The target is the host attachment protein from Roseobacteraceae.

Target sequence: MKPVVTWIVLANAREARVVAHHGPGKGLVELPEQRWRAEKAPQPRDRAGVGHSIAGPGIAAVEQSDAQLHIDTRFAQDIVRRLGRSLDAKHFERLVLVAGPHMLGLLRAHLTDRLRDVITGEIVKDLSTQPMDVLEARLGDVIAV

Starting binder: GYSEEDYERLIKKLKKKFLEKGFINENAEPEDILYIAMYLLELAPDYPEFSEEDKKLIKKLVKKLQQ

Predicted complex (target, then binder):
Amino acid sequence: MKPVVTWIVLANAREARVVAHHGPGKGLVELPEQRWRAEKAPQPRDRAGVGHSIAGPGIAAVEQSDAQLHIDTRFAQDIVRRLGRSLDAKHFERLVLVAGPHMLGLLRAHLTDRLRDVITGEIVKDLSTQPMDVLEARLGDVIAV
Amino acid sequence: GYSEEDYERLIKKLKKKFLEKGFINENAEPEDILYIAMYLLELAPDYPEFSEEDKKLIKKLVKKLQQ
């Protein structure tokens, strides 16, 4: 009998990584090939904002926040696409999402039905940079480590 | 307080707007929408497409989600 593989995705708006759980008593193993990074946001000094300042501060703030959210959205979509391919390839059977509120919201808002069906836990916290011992402590509520 | 009508009106308004902007797909749930809306307010506290009542309700609802 093959052990159930759970992937734990740890994401924020800038980066994501995957930790795998291959069954009870085996702990957590980081998957170094499953590290992903968001594209870099446009710099404020690219002069586009200066040329459009006549629209006033409220419109400029909407353009900047929408641009950042589009970058975050593309990253969430990229994560979902990569997870979908790995699910189709049978690399895991269960999925846990770990992300702060807005990134979790973006990920969930773009999940396929297939990915949604295999989610067994969520933690609404950005743990993407935490060491493995912290992860094992925090994940004990959603998976038998 | 807020009414159920206020809640449903807010979620419908936000969902329509976020679909138009490409931030969500059709299957987004109200909590996903609220988290995204709160992030927009953190990025732009004076986001002009939100009324003051919308902003207050978004903040109240997100606070409830985090309890």

All structures and outcomes here are computed predictions, untested by experiment.

## Mutant 1

Binder Phe23 rests against target Asp66, Leu69 and His70, and binder Glu29 pairs with target Arg108. Does mutating Phe23 to Gly and Glu29 to Asn make predicted binding better or worse?

Result: Far worse. No reliable binding position emerges. Losing the ring, the charge or both may be responsible.

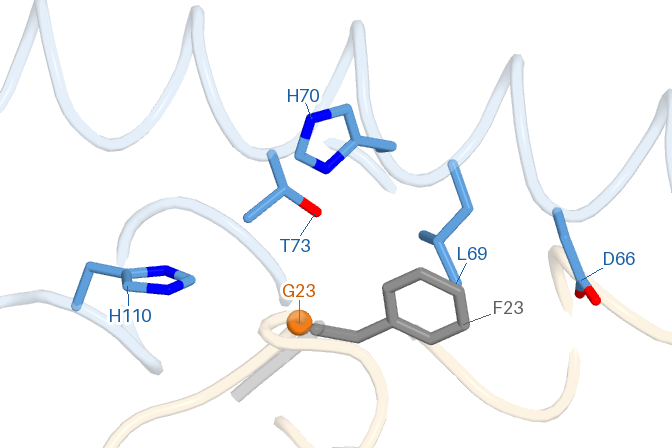
Phe23 to Gly (old side chain gray, new residue orange), with target Asp66, Leu69 and His70 in blue. In every panel, a dashed line is a polar contact in that particular model; the text follows the consensus of the predictions, so the two can differ.

## Mutant 2

Binder Lys21 forms a salt bridge with target Asp66, and binder Asn25 hydrogen-bonds to target Ala109's backbone. Would skipping Lys21 to Tyr with Asn25 to His mean missing a better predicted binder?

Result: No, predicted binding falls sharply. The binder's placement becomes uncertain, perhaps because these polar links anchor it.

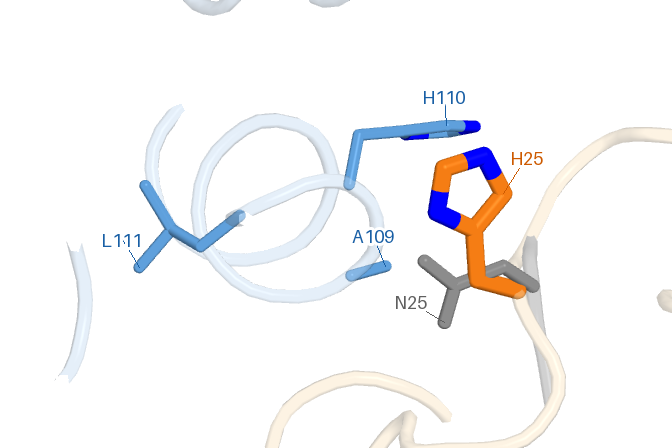
Asn25 to His, near target Ala109 and His110.

## Mutant 3

Binder Asn27 grazes target Asp113 and Arg116; binder Asp32 meets target Gly105 and pairs with Arg108. Should Asn27 to His with Asp32 to Glu change predicted binding?

Result: Yes, for the worse. Glu32 keeps the salt bridge to target Arg108, but binder Glu29 loses its own. The longer acid may disturb this cluster, though neither mutation is tested alone.

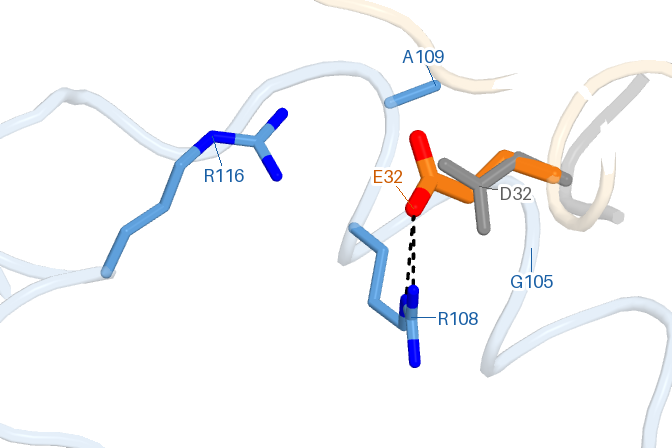
Asp32 to Glu, near target Gly105, Arg108 and Ala109.

## Mutant 4

Binder Met38, in the second helix, has no lasting target contact. Is Met38 to Glu predicted to help or hurt binding?

Result: It helps, and this mutant becomes the parent sequence. Glu38 only brushes target His102, while binder Asp32 and Tyr35 gain packing against target Ala109 and Gly105, respectively. The helix may sit more snugly.

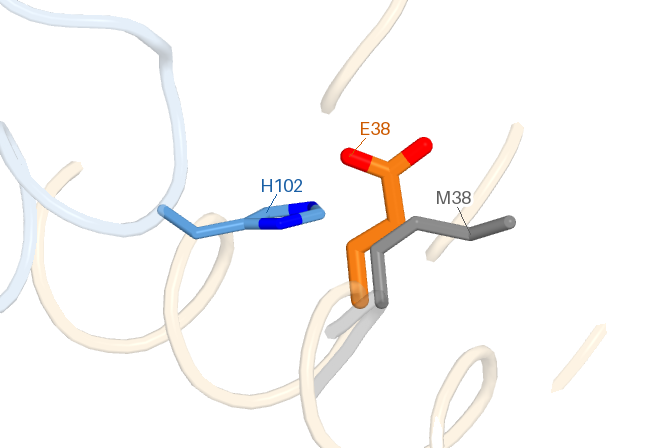
Met38 to Glu, near target His102.

## Mutant 5

Binder Leu43, in the second helix, lies against target Ser65 and Gln68. Would omitting Leu43 to Tyr forfeit a predicted gain?

Result: No, modelled binding is much weaker. Tyr43 touches the same residues, while binder Asp32 loses target Ala109. The ring may fit poorly, but the contacts hardly explain so large a drop.

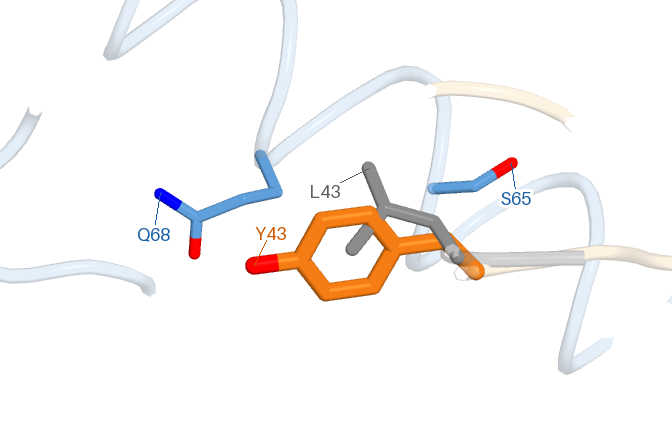
Leu43 to Tyr, near target Ser65 and Gln68.

## Mutant 6

Binder Glu38 brushes target His102, and binder Leu43 meets target Ser65 and Gln68. Should Glu38 to Tyr with Leu43 to Ile leave predicted binding intact?

Result: No, it worsens. Tyr38 finds no stable contact, Ile43 loses target Gln68, and binder Tyr39 loses its hydrogen bond to target Asp72. Either mutation might shift the helix.

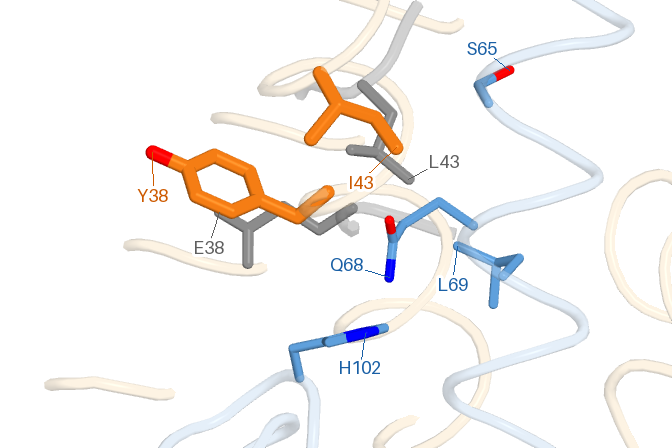
Leu43 to Ile and Glu38 to Tyr, near target Ser65, Gln68 and His102.

## Mutant 7

Binder Glu42, in the second helix, leans on target His102. Does Glu42 to Met strengthen or weaken predicted binding?

Result: It weakens it greatly, leaving no dependable bound arrangement. This position may prefer a charged side chain to a hydrophobic one.

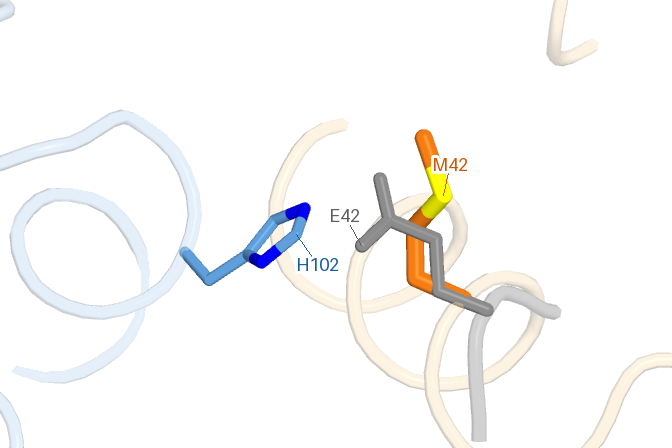
Glu42 to Met, overlaid on the parent's pose near target His102.

## Mutant 8

In a binder loop, Ile24 sits against target Ala109, while Asn27 skims target Asp113 and Arg116. Would passing over Ile24 to Tyr with Asn27 to Tyr sacrifice a better predicted binder?

Result: No, predicted binding is far poorer. The complex becomes uncertain, possibly because the loop cannot accommodate one or both rings.

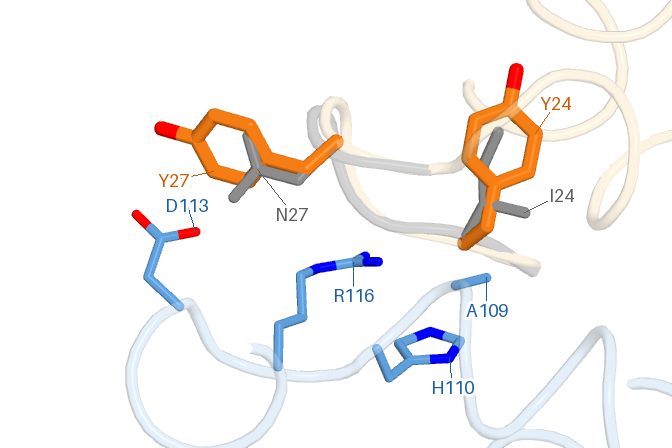
Ile24 to Tyr and Asn27 to Tyr, near target Ala109, Asp113 and Arg116.

## Mutant 9

Binder Lys21 pairs with target Asp66, and binder Leu43 contacts target Ser65 and Gln68. Should Lys21 to Glu with Leu43 to Val alter predicted binding?

Result: Yes, much for the worse. Glu21 puts negative charge beside target Asp66, Val43 scarcely reaches target Ser65, and binder Tyr47 and Pro48 lose target Val62. Repulsion and reduced packing could both contribute.

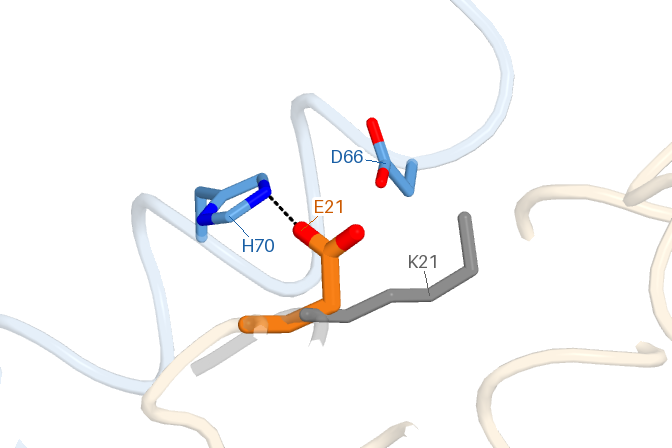
Lys21 to Glu, near target Asp66 and His70.

## Mutant 10

Binder Ala44, in a loop, grazes target Ala61 and Ser65; binder Gln66, in the third helix, grazes target Pro101. Is predicted binding better or worse with Ala44 to Asn and Gln66 to Met?

Result: Better, and both join the parent sequence. Asn44 makes only light contacts, while Met66 settles against target Pro101 and Val124. Hydrophobic packing plausibly helps, though neither mutation is isolated. Binder Glu49 also ends up near target Asp66.

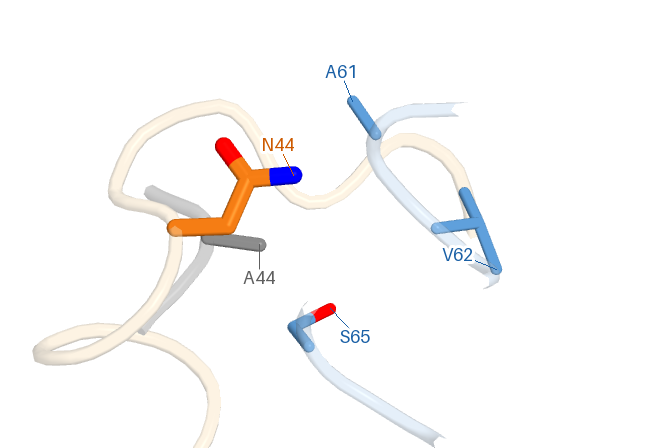
Ala44 to Asn, near target Ala61, Val62 and Ser65.

## Mutant 11

Binder Tyr35 covers target Pro101 and Gly105; binder Tyr39 contacts target Leu69 and His102 and hydrogen-bonds to Asp72. Would leaving out Tyr35 to Ser with Tyr39 to Leu mean missing a predicted improvement?

Result: No, computed binding drops steeply. Ser35 only skims the surface, and Leu39 loses target Asp72. Aromatic bulk, the hydrogen bond or both probably matter.

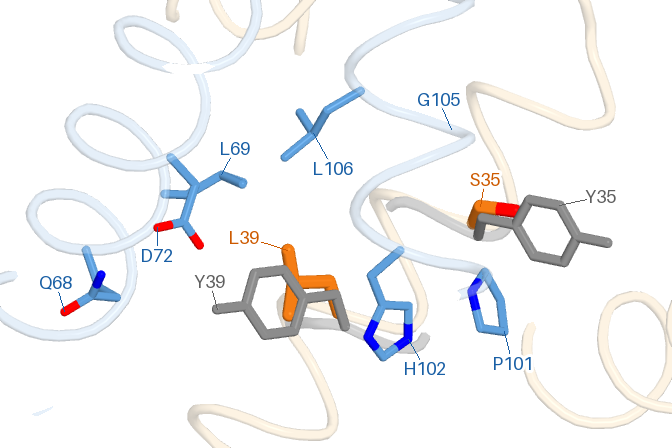
Tyr39 to Leu and Tyr35 to Ser, near target Leu69, Asp72, Pro101 and His102.

## Mutant 12

Binder Glu49, in a loop, lies close to target Asp66. Does Glu49 to Leu raise or lower predicted affinity?

Result: It raises it, and Leu49 enters the parent sequence. Leucine makes no persistent target contact and some packing elsewhere is lost, so the gain probably reflects relief of repulsion between the acids.

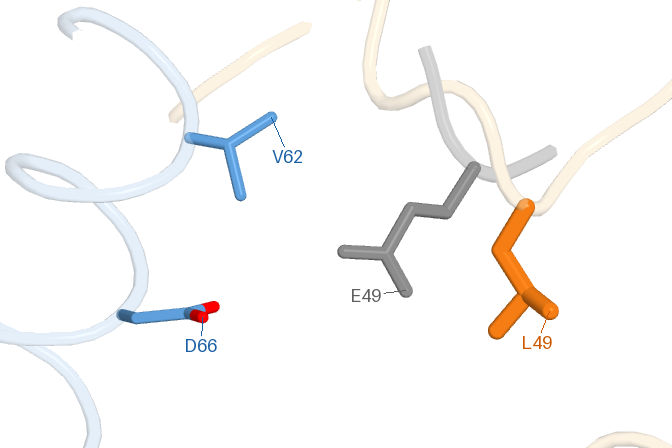
Glu49 to Leu, near target Val62 and Asp66.

## Mutant 13

Binder Asp32, in the second helix, touches target Ala109 and pairs with Arg108. Would skipping Asp32 to His overlook a better predicted binder?

Result: No, predicted binding declines. His32 lies against target Gly105 and Arg108, but the salt bridges from binder positions 29, 31 and 32 to that arginine vanish. Aspartate appears to organize this cluster.

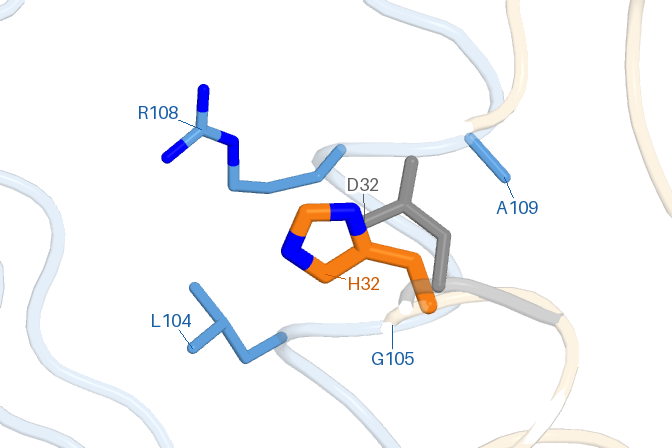
Asp32 to His, near target Gly105 and Arg108.

## Mutant 14

Binder Asn44 brushes target Ala61, Val62 and Ser65, and binder Pro48 rests on target Val62. Should Asn44 to Gly with Pro48 to Ala preserve predicted binding?

Result: No, it weakens. Gly44's backbone hydrogen-bonds to target Ser65, but Ala48 hardly reaches target Val62. Lost packing or a looser loop may outweigh the new bond.

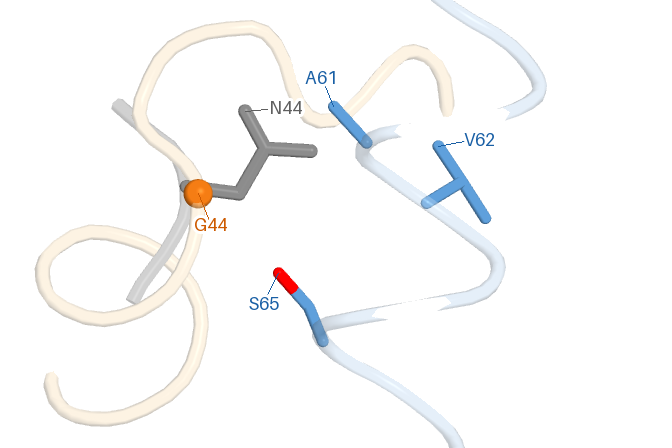
Asn44 to Gly, near target Ala61, Val62 and Ser65.

## Mutant 15

Binder Glu42 now only grazes target His102. Does Glu42 to Lys leave predicted binding better or worse?

Result: Neither; it looks about equal, and the parent sequence keeps Glu42. Lys42 makes similarly faint contact. Either charge seems acceptable here, unlike methionine in an earlier parent.

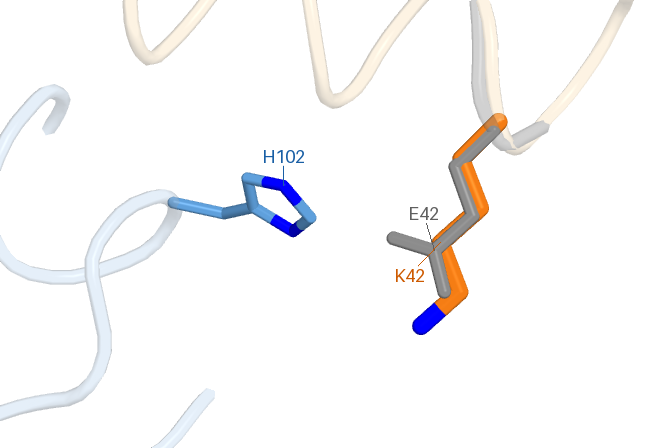
Glu42 to Lys, near target His102.

## Mutant 16

Binder Ile36, in the second helix, nestles against target Gly105 and Leu106; binder Glu42 grazes target His102. Would omitting Ile36 to Phe with Glu42 to Gln cost a predicted gain?

Result: No, modelled binding is far worse. Phe36 contacts target Leu69, His102 and Leu106, Gln42 has no regular partner, and binder Asn25 loses its backbone-to-backbone bond with target Ala109. The ring may displace the binder, though losing the charge could also matter.

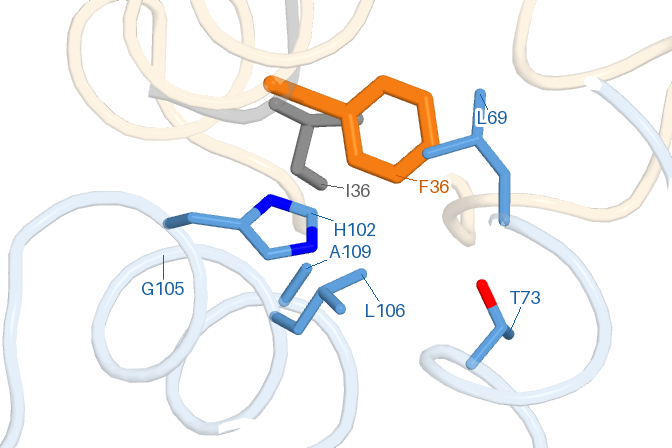
Ile36 to Phe, near target Leu69, His102 and Leu106.

## Mutant 17

Binder Ile24 sits against target Ala109. Should Ile24 to Lys change predicted binding?

Result: Yes, greatly for the worse. Lys24 merely brushes target His110, and binder Phe23 and Asn25 lose backbone hydrogen bonds to target His110 and Ala109, respectively. Isoleucine's hydrophobic packing likely holds this loop in place.

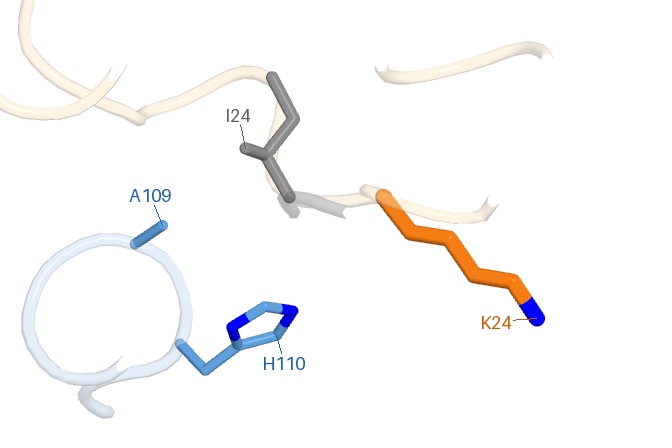
Ile24 to Lys, near target Ala109 and His110.

## Mutant 18

Binder Asn25 hydrogen-bonds to target Ala109 and touches His110; binder Ile36 meets target Gly105 and Leu106. Is predicted binding stronger or weaker with Asn25 to Gln and Ile36 to Tyr?

Result: Far weaker. The binder has no convincing placement. Glutamine may be too long for the hydrogen-bond geometry, or tyrosine too bulky for its site.

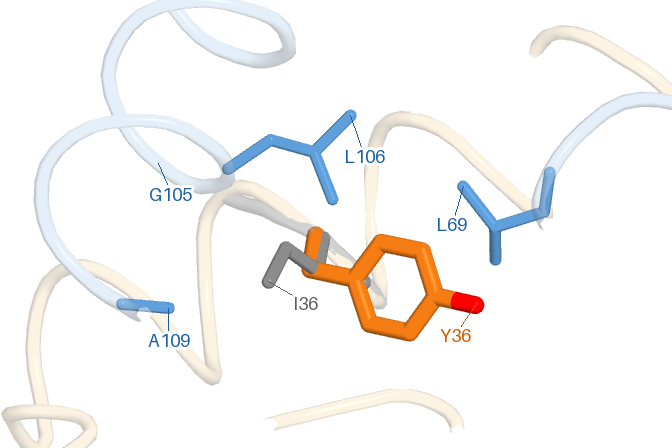
Ile36 to Tyr, overlaid on the parent's pose near target Gly105 and Leu106.

## What the target favors

The best design is Mutant 12, carrying Met38 to Glu, Ala44 to Asn, Glu49 to Leu and Gln66 to Met. It is predicted to bind far better than the starting binder.

Final sequence: GYSEEDYERLIKKLKKKFLEKGFINENAEPEDILYIAEYLLELNPDYPLFSEEDKKLIKKLVKKLMQ

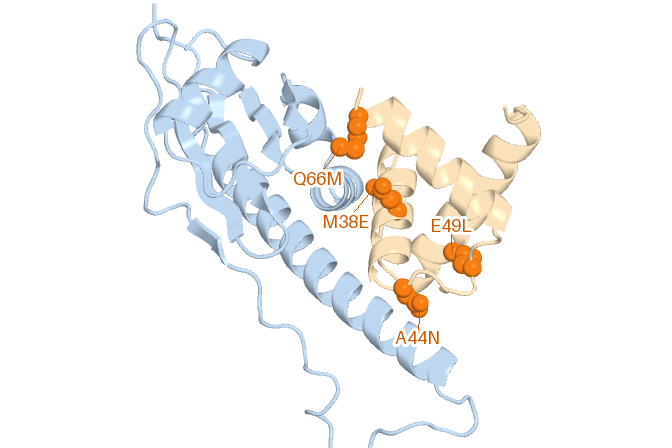
The final complex, with the target pale blue, the binder pale orange and mutated side chains as orange spheres.

The predictions favor keeping the central contacts and refining their surroundings. Along the binder's second helix, that means aromatic Tyr35 over target Pro101, Tyr39 hydrogen-bonded to target Asp72, and medium-sized hydrophobic Ile36 and Leu43. In the preceding loop, they favor hydrophobic Phe23 and Ile24, with Asn25 bonded to target Ala109's backbone. In the following loop, Tyr47 and Pro48 cover target Val62.

They also favor complementary charges: binder Glu29, Glu31 and especially Asp32 around target Arg108, and binder Lys21 beside target Asp66. At the binder's margins, they prefer Glu38, an uncharged residue at 49, and Asn44 together with Met66.

Binder changes to avoid, on these predictions, are acids near target Asp66, lysine at 24, histidine at 32, methionine at 42 and tyrosine at 43. Rings at 24 or 36 and smaller residues at 23, 35, 39, 43 or 48 also look unfavorable, although that evidence comes only from paired mutations.